# Designing a nanobody against a BON domain-containing protein

The target is a BON domain-containing protein from an Armatimonadota bacterium.

Target sequence: MGSWEDACLEAAVRQSLERDPNMAGSHIQIEVEAGRVCLRGFVRSTRQRERAFSVARNFGGTEGVEGDLLLTP

Starting nanobody, numbered sequentially: QVQLQESGGGLVQPGGSLRLSCAASGLTSSFTFLSWYRQAPGKERELVATTARNADFTQYADSVKGRFTISRDNAKNTVSLQMNSLKPEDTAVYYCNLSELRRGEYYHYWGQGTQVTVSS

Here is the predicted structure of the unmutated complex.
Amino acid sequence: MGSWEDACLEAAVRQSLERDPNMAGSHIQIEVEAGRVCLRGFVRSTRQRERAFSVARNFGGTEGVEGDLLLTP
Amino acid sequence: QVQLQESGGGLVQPGGSLRLSCAASGLTSSFTFLSWYRQAPGKERELVATTARNADFTQYADSVKGRFTISRDNAKNTVSLQMNSLKPEDTAVYYCNLSELRRGEYYHYWGQGTQVTVSS
Repeated sequence: MGSWEDACLEAAVRQSLERDPNMAGSHIQIEVEAGRVCLRGFVRSTRQRERAFSVARNFGGTEGVEGDLLLTP
Repeated sequence: QVQLQESGGGLVQPGGSLRLSCAASGLTSSFTFLSWYRQAPGKERELVATTARNADFTQYADSVKGRFTISRDNAKNTVSLQMNSLKPEDTAVYYCNLSELRRGEYYHYWGQGTQVTVSS
């Protein structure tokens, strides 16, 4: 029951990040498992890191989003 | 508390069109998926189309791409399925599904189904 919802949630998060001009230059991988969203990869600034998690939390809520986004100079 | 009401099924000739509608009530602010599934006799229920209420996203089963279009009206909390170029293999009971994502878990609700029959 969850695999298509996970795929849908992943695509929704990806689309939101890809359409956000403030996220230009970031390289974020999105993994979703049973409704939990994990962000991994690289961002250009702490502002981008905060923005990426904020976008994902709009879908999965504070407790439904985790991950590690590293700054790349 | 969540309630789903489906309409729009019926009998149609091959090549014809039908539009299904599903009205949802009792929703929260949670991220919500609105989907159509179908089940033919003797087969498992399968996903046909899905959309997110809170984002611009759609996905379709390969067997219906290009023929079916899912749409939503957030002001009315409805989701519709426009079915064009219908084939006999589209004959099934079509179910509206609502899936709410809350605290990292999906909560599912189902309508009672509406019969679609495509026959000469």

All structures and binding effects here come from computer modelling, and none is measured.

## The loops around the target's helices

Good or bad for predicted binding: changing the nanobody's phenylalanine 57 to tryptophan and leucine 101 to glycine? Phe57 rests on the target's Cys8 and Ala11, and Leu101 on its Leu9, Gly35 and Gly60.

Bad. The model cannot place this variant reliably. Crowding at 57 or lost packing at 101 could be responsible.

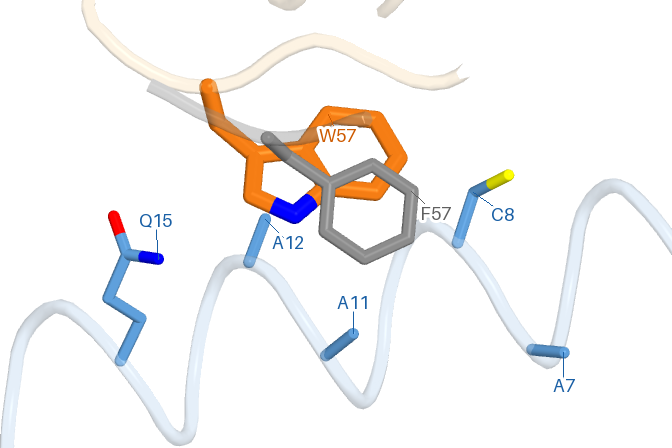
Phenylalanine 57 to tryptophan near the target's Cys8 and Ala11, with the old side chain gray, the new one orange and target residues blue. The close-ups each come from a single predicted structure, whose polar contacts are dashed; the description keeps to bonds found in a majority of the models.

Gain, loss or no change from glutamate 105 to tryptophan, tyrosine 106 to glutamine and histidine 108 to tyrosine? Glu105 grazes the target's Ala34. Tyr106 lies against target residues Glu5, Asp6, Ala34 and Gly35, hydrogen-bonding to Asp6 and Gly35, while His108 touches Met1 and bonds to Glu5.

A large predicted loss, with no dependable pose. Disturbing so many polar contacts in CDR3 is a plausible cause.

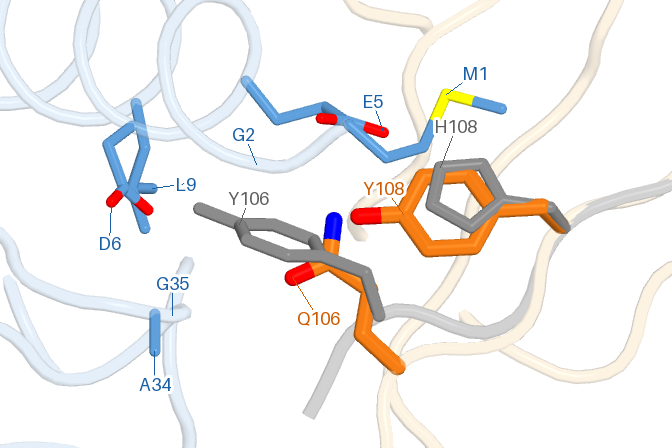
Tyrosine 106 to glutamine and histidine 108 to tyrosine, overlaid on the earlier pose near the target's Glu5 and Asp6.

Does combining phenylalanine 31 to tyrosine, phenylalanine 57 to tryptophan and tyrosine 106 to asparagine weaken binding? Phe31 touches the target's Leu9 and Phe59, and the other two sit as before.

Yes, severely, in the prediction, and the docking is uncertain. Asparagine probably cannot replace a ring that both packs and hydrogen-bonds, though any of the three may contribute.

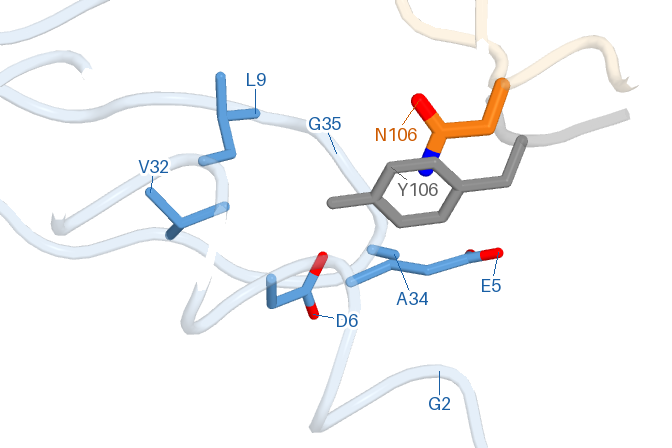
Tyrosine 106 to asparagine near the target's Glu5, Asp6 and Gly35.

Is predicted binding lower or higher after threonine 28 to serine, phenylalanine 31 to valine and serine 99 to threonine? Thr28 has no lasting contact, Phe31 meets the target's Leu9 and Phe59, and Ser99 hydrogen-bonds to its Glu5.

Higher, and this becomes the current lead. None of the new residues holds a steady contact, but the nanobody's Thr32 now packs and hydrogen-bonds with the target's Phe59, and its Phe33 reaches Ala12. Perhaps CDR1 settles differently without the bulky ring.

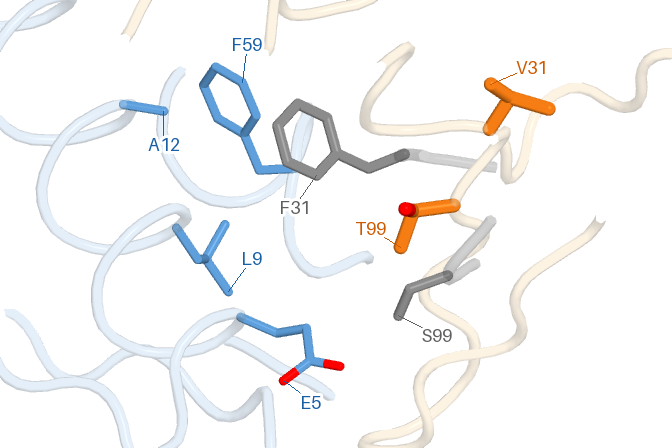
Phenylalanine 31 to valine and serine 99 to threonine, with the target's Glu5, Leu9 and Phe59.

Good or bad: phenylalanine 57 to isoleucine, threonine 58 to tryptophan, leucine 101 to tyrosine and tyrosine 106 to histidine? On the target, Phe57 covers Cys8, Ala11 and Ala12, Thr58 brushes Gln15, Leu101 meets Leu9, Gly35 and Gly60, and Tyr106 engages Glu5, Asp6 and Gly35.

Very bad for predicted binding. No clear pose emerges, so the blame cannot be divided.

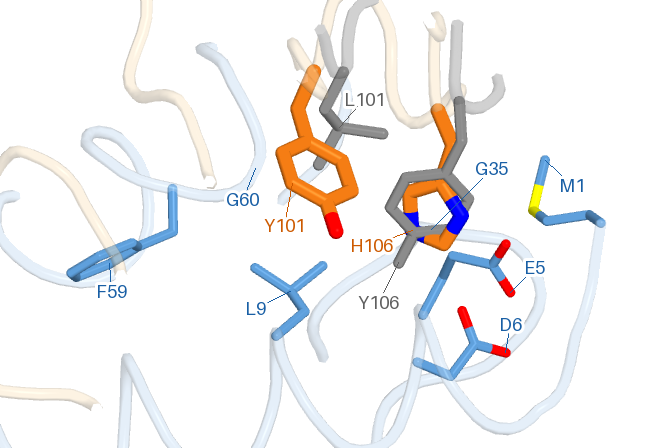
Tyrosine 106 to histidine and leucine 101 to tyrosine near the target's Asp6, Leu9 and Gly35.

Gain, loss or no change from phenylalanine 33 to tryptophan, leucine 101 to aspartate and glycine 104 to phenylalanine? Phe33 sits on the target's Cys8, Leu9 and Ala12, Leu101 also touches Leu9, and Gly104 skims Ala34 and Gly35.

A predicted loss. Trp33 keeps the same partners and Phe104 reaches the target's Arg36, but Asp101 lets go of Leu9. A charge beside this nonpolar patch may cost more than the added packing repays.

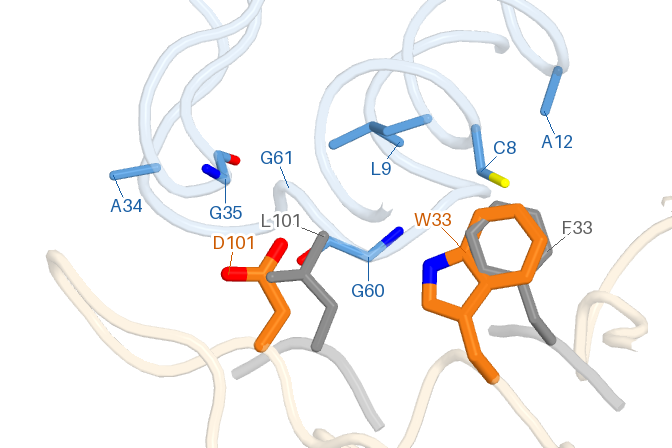
Leucine 101 to aspartate and phenylalanine 33 to tryptophan near the target's Cys8, Leu9 and Gly35.

## The edge at the target's Phe59

Do threonine 32 to valine, phenylalanine 57 to methionine and tyrosine 106 to threonine weaken binding? Thr32 packs against the target's Phe59 and bonds to its backbone, Phe57 covers its Cys8, Ala11 and Ala12, and Tyr106 bonds to its Glu5 and Asp6.

Yes, the predicted drop is steep, and the pose is unresolved. Removing both aromatic rings seems the likeliest explanation.

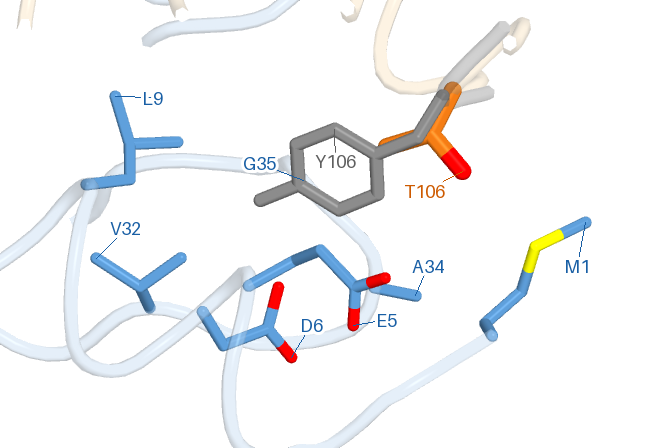
Tyrosine 106 to threonine beside the target's Glu5, Asp6 and Gly35.

Is binding lower or higher after threonine 32 to isoleucine alone, at that same contact with the target's Phe59?

Higher, by prediction, and Ile32 is carried forward. The hydrogen bond goes, but the packing stays, and a larger hydrocarbon side chain probably suits the ring better. Elsewhere, the nanobody's Asp56 gains a backbone bond to the target's Gln15, while its Arg103 loses a salt bridge to Glu63.

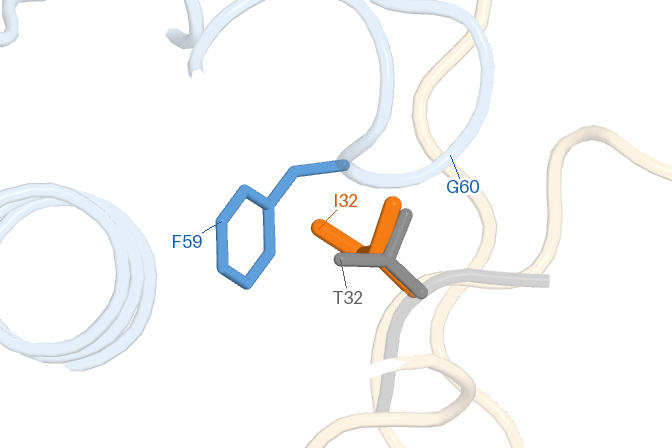
Threonine 32 to isoleucine beside the target's Phe59 and Gly60.

## The face from the target's Trp4 to Arg19

Good or bad: phenylalanine 33 to aspartate, threonine 50 to tyrosine, phenylalanine 57 to valine and leucine 101 to proline? Both phenylalanines press on the target's helix around Cys8, which Thr50 just reaches, and Leu101 touches its Gly35.

Very bad, the model predicts, and it finds no convincing pose. Much of the nonpolar cover for that helix is presumably gone.

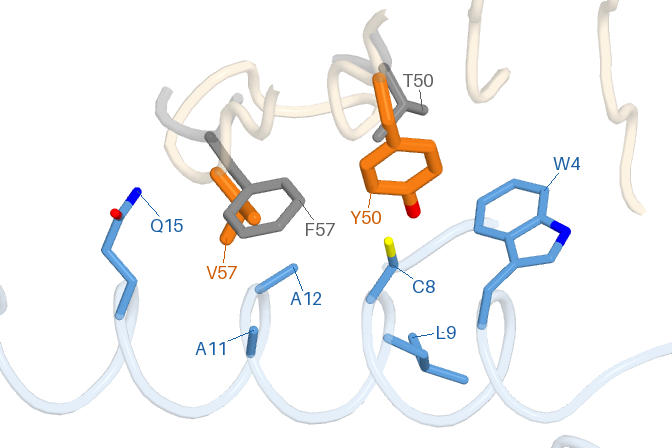
Phenylalanine 57 to valine and threonine 50 to tyrosine, overlaid on the earlier pose near the target's Trp4, Cys8 and Ala11.

Gain, loss or no change from serine 29 to threonine and phenylalanine 33 to tyrosine? Ser29 has no regular partner, whereas Phe33 lies on the target's Cys8 and Leu9.

A large predicted loss. Tyr33 packs on the target's Trp4 and Cys8 and hydrogen-bonds to its backbone at Glu5 and Leu9. Those bonds may not repay burying a hydroxyl against a helix, although Thr29 cannot be excluded.

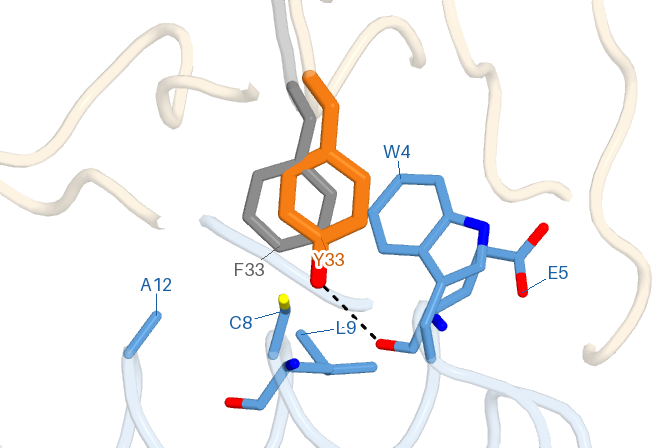
Phenylalanine 33 to tyrosine among the target's Trp4, Glu5, Cys8 and Leu9.

Do asparagine 54 to serine and threonine 99 to arginine weaken binding? The old residues only graze the target, at Asn58 and Trp4 respectively.

Yes, predicted binding falls sharply. Ser54 stays marginal and Arg99 packs on Trp4, but the nanobody's His108 loses its packing on the target's Glu5, and Asp56 its bond to Gln15. The long arginine may push its neighbours aside.

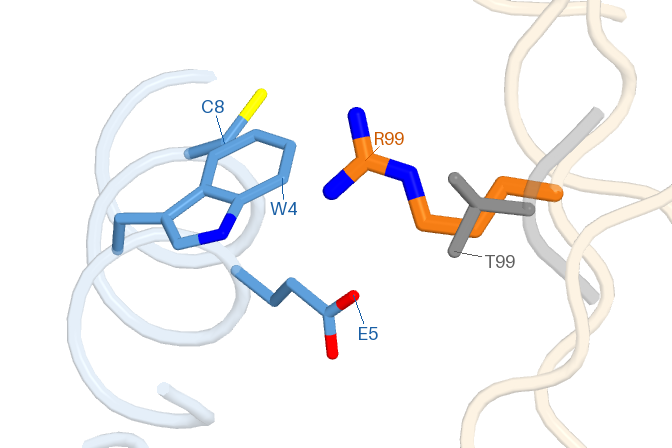
Threonine 99 to arginine near the target's Trp4, Glu5 and Cys8.

Is binding lower or higher after asparagine 54 to lysine, where the old side chain hardly reaches the target's Asn58?

Neither: the prediction is essentially the same, so the current lead stays. Lysine makes equally faint contact, which probably explains it.

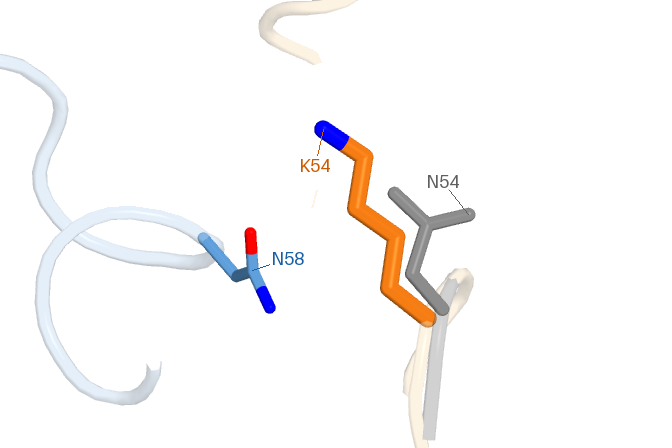
Asparagine 54 to lysine beside the target's Asn58.

Good or bad: threonine 50 to valine, replacing a residue that brushes the target's Cys8?

Neither, in the model, and the substitution is not kept. Val50 packs on the target's Trp4, but the two side chains have nearly the same shape, and the hydroxyl apparently matters little.

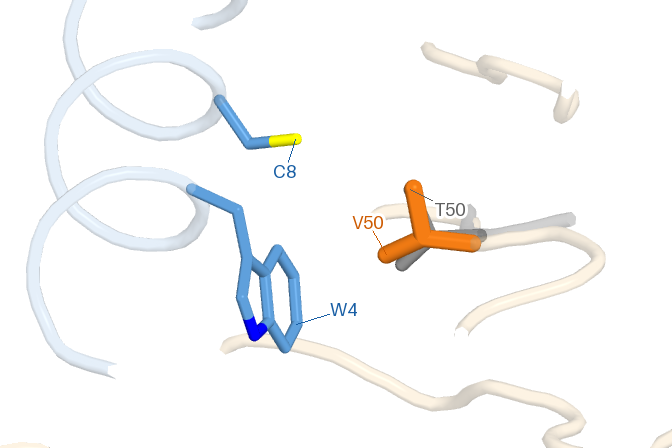
Threonine 50 to valine near the target's Trp4 and Cys8.

Gain, loss or no change from aspartate 56 to glutamate and threonine 99 to phenylalanine? Asp56 has a salt bridge to the target's Arg19 and backbone bonds to its Gln15 and Arg19. Thr99 skims its Trp4.

A large predicted loss. Phe99 packs on the target's Glu5, but Glu56 scarcely touches either former partner. The salt bridge may need aspartate's shorter reach, and bulk at 99 is again a suspect.

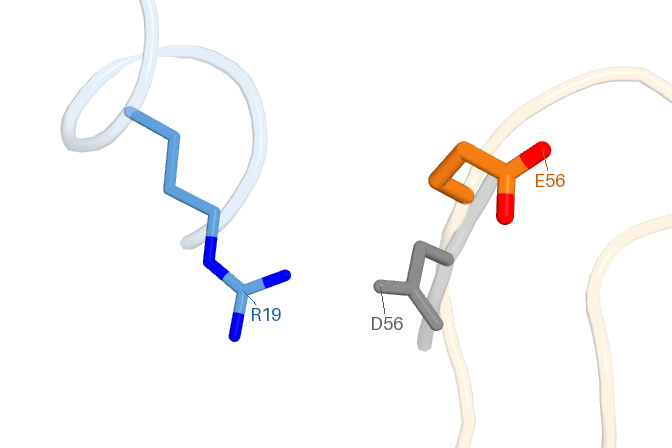
Aspartate 56 to glutamate beside the target's Arg19.

## CDR2 and its surroundings

Do alanine 55 to leucine and tyrosine 106 to leucine weaken binding? Ala55 rests on the target's Phe59, while Tyr106 packs on its Glu5, Asp6 and Gly35 and bonds to Asp6.

Yes, greatly, in the prediction, leaving no trustworthy pose. Leucine cannot supply tyrosine's side-chain hydrogen bonding, and may also be too large at 55.

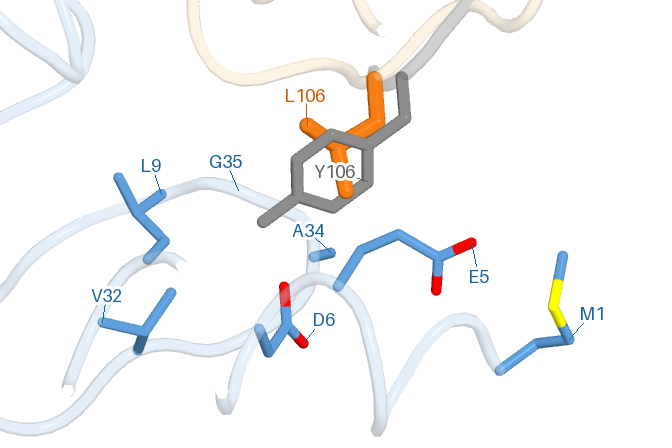
Tyrosine 106 to leucine near the target's Glu5, Asp6 and Gly35.

Is predicted binding lower or higher after asparagine 54 to lysine together with alanine 55 to serine? Asn54 grazes the target's Asn58, and Ala55 packs on its Phe59.

Higher, and both enter the current lead. Lys54 now packs on Asn58, and Ser55 lightly touches the target's Gln15, Ser16 and Phe59. The nanobody's Tyr106 gains a bond to the target's Gly35, though Asp56 loses its backbone bonds. Since lysine alone made no difference, serine or the pairing seems responsible, perhaps by shifting the loop.

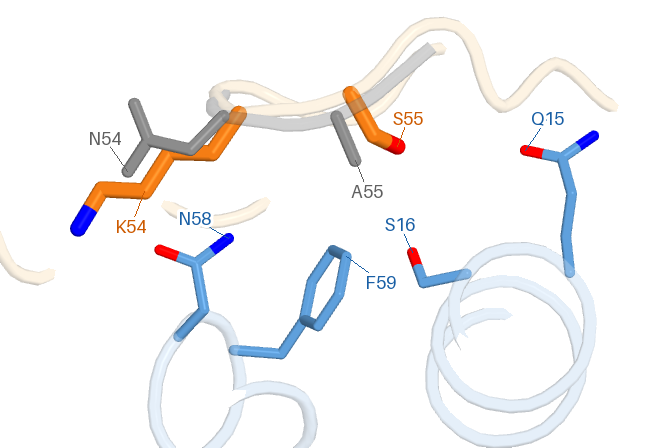
Alanine 55 to serine and asparagine 54 to lysine near the target's Gln15, Ser16, Asn58 and Phe59.

Good or bad: leucine 34 to methionine, arginine 53 to valine, phenylalanine 57 to tyrosine and threonine 58 to serine? Only Phe57 has steady contacts, covering the target's Cys8, Ala11, Ala12 and Gln15, with a backbone bond to Gln15.

Good for predicted binding, and all four are kept. Tyr57 preserves the packing without that bond, and the other three still make no steady contact. The nanobody's Phe33 adds the target's Trp4, and Lys54 bonds to the backbone of Asn58 and reaches Phe59. The gain may be indirect, and no single substitution can claim it.

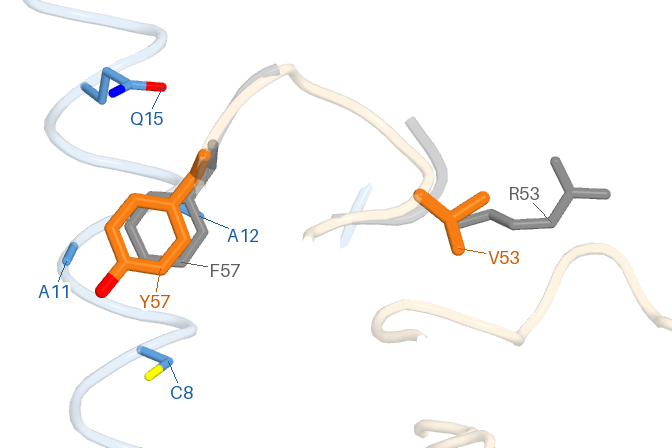
Phenylalanine 57 to tyrosine and arginine 53 to valine, with the target's Cys8, Ala11, Ala12 and Gln15.

## What the target wants

That round gives the best design, with a confidently modelled interface and predicted binding far above the start.

Final nanobody: QVQLQESGGGLVQPGGSLRLSCAASGLSSSVIFMSWYRQAPGKERELVATTAVKSDYSQYADSVKGRFTISRDNAKNTVSLQMNSLKPEDTAVYYCNLTELRRGEYYHYWGQGTQVTVSS

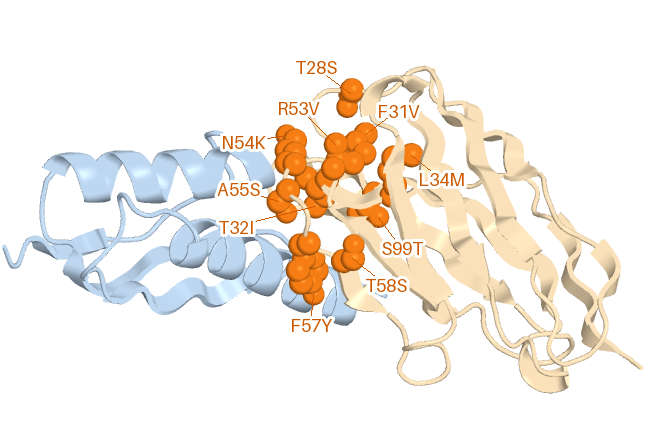
The final complex, with the target pale blue, the nanobody pale orange and side chains that differ from the start as orange spheres.

The predictions favor aromatic cover for the target's helix from Trp4 to Gln15: phenylalanine at nanobody position 33 and tyrosine or phenylalanine at 57, with Tyr37, Leu47 and Thr50 around the target's Trp4. They favor nonpolar Ile32 against the target's Phe59, Leu101 against its Gly35 and Gly60, and Lys54 paired with a small Ser55 near its Asn58.

The target's charged residues call for polar partners: Tyr106 for Asp6, His108 for Glu5, Asp56 for Arg19 and Arg103 for Glu63.

The predictions discourage replacing the nanobody's Tyr106, Phe33 or Leu101, putting tryptophan or a nonaromatic residue at 57, lengthening Asp56 and adding bulk at 99. Each of these comes only with other substitutions, so the warnings rest on association. Extra contacts alone are no guarantee of better predicted binding.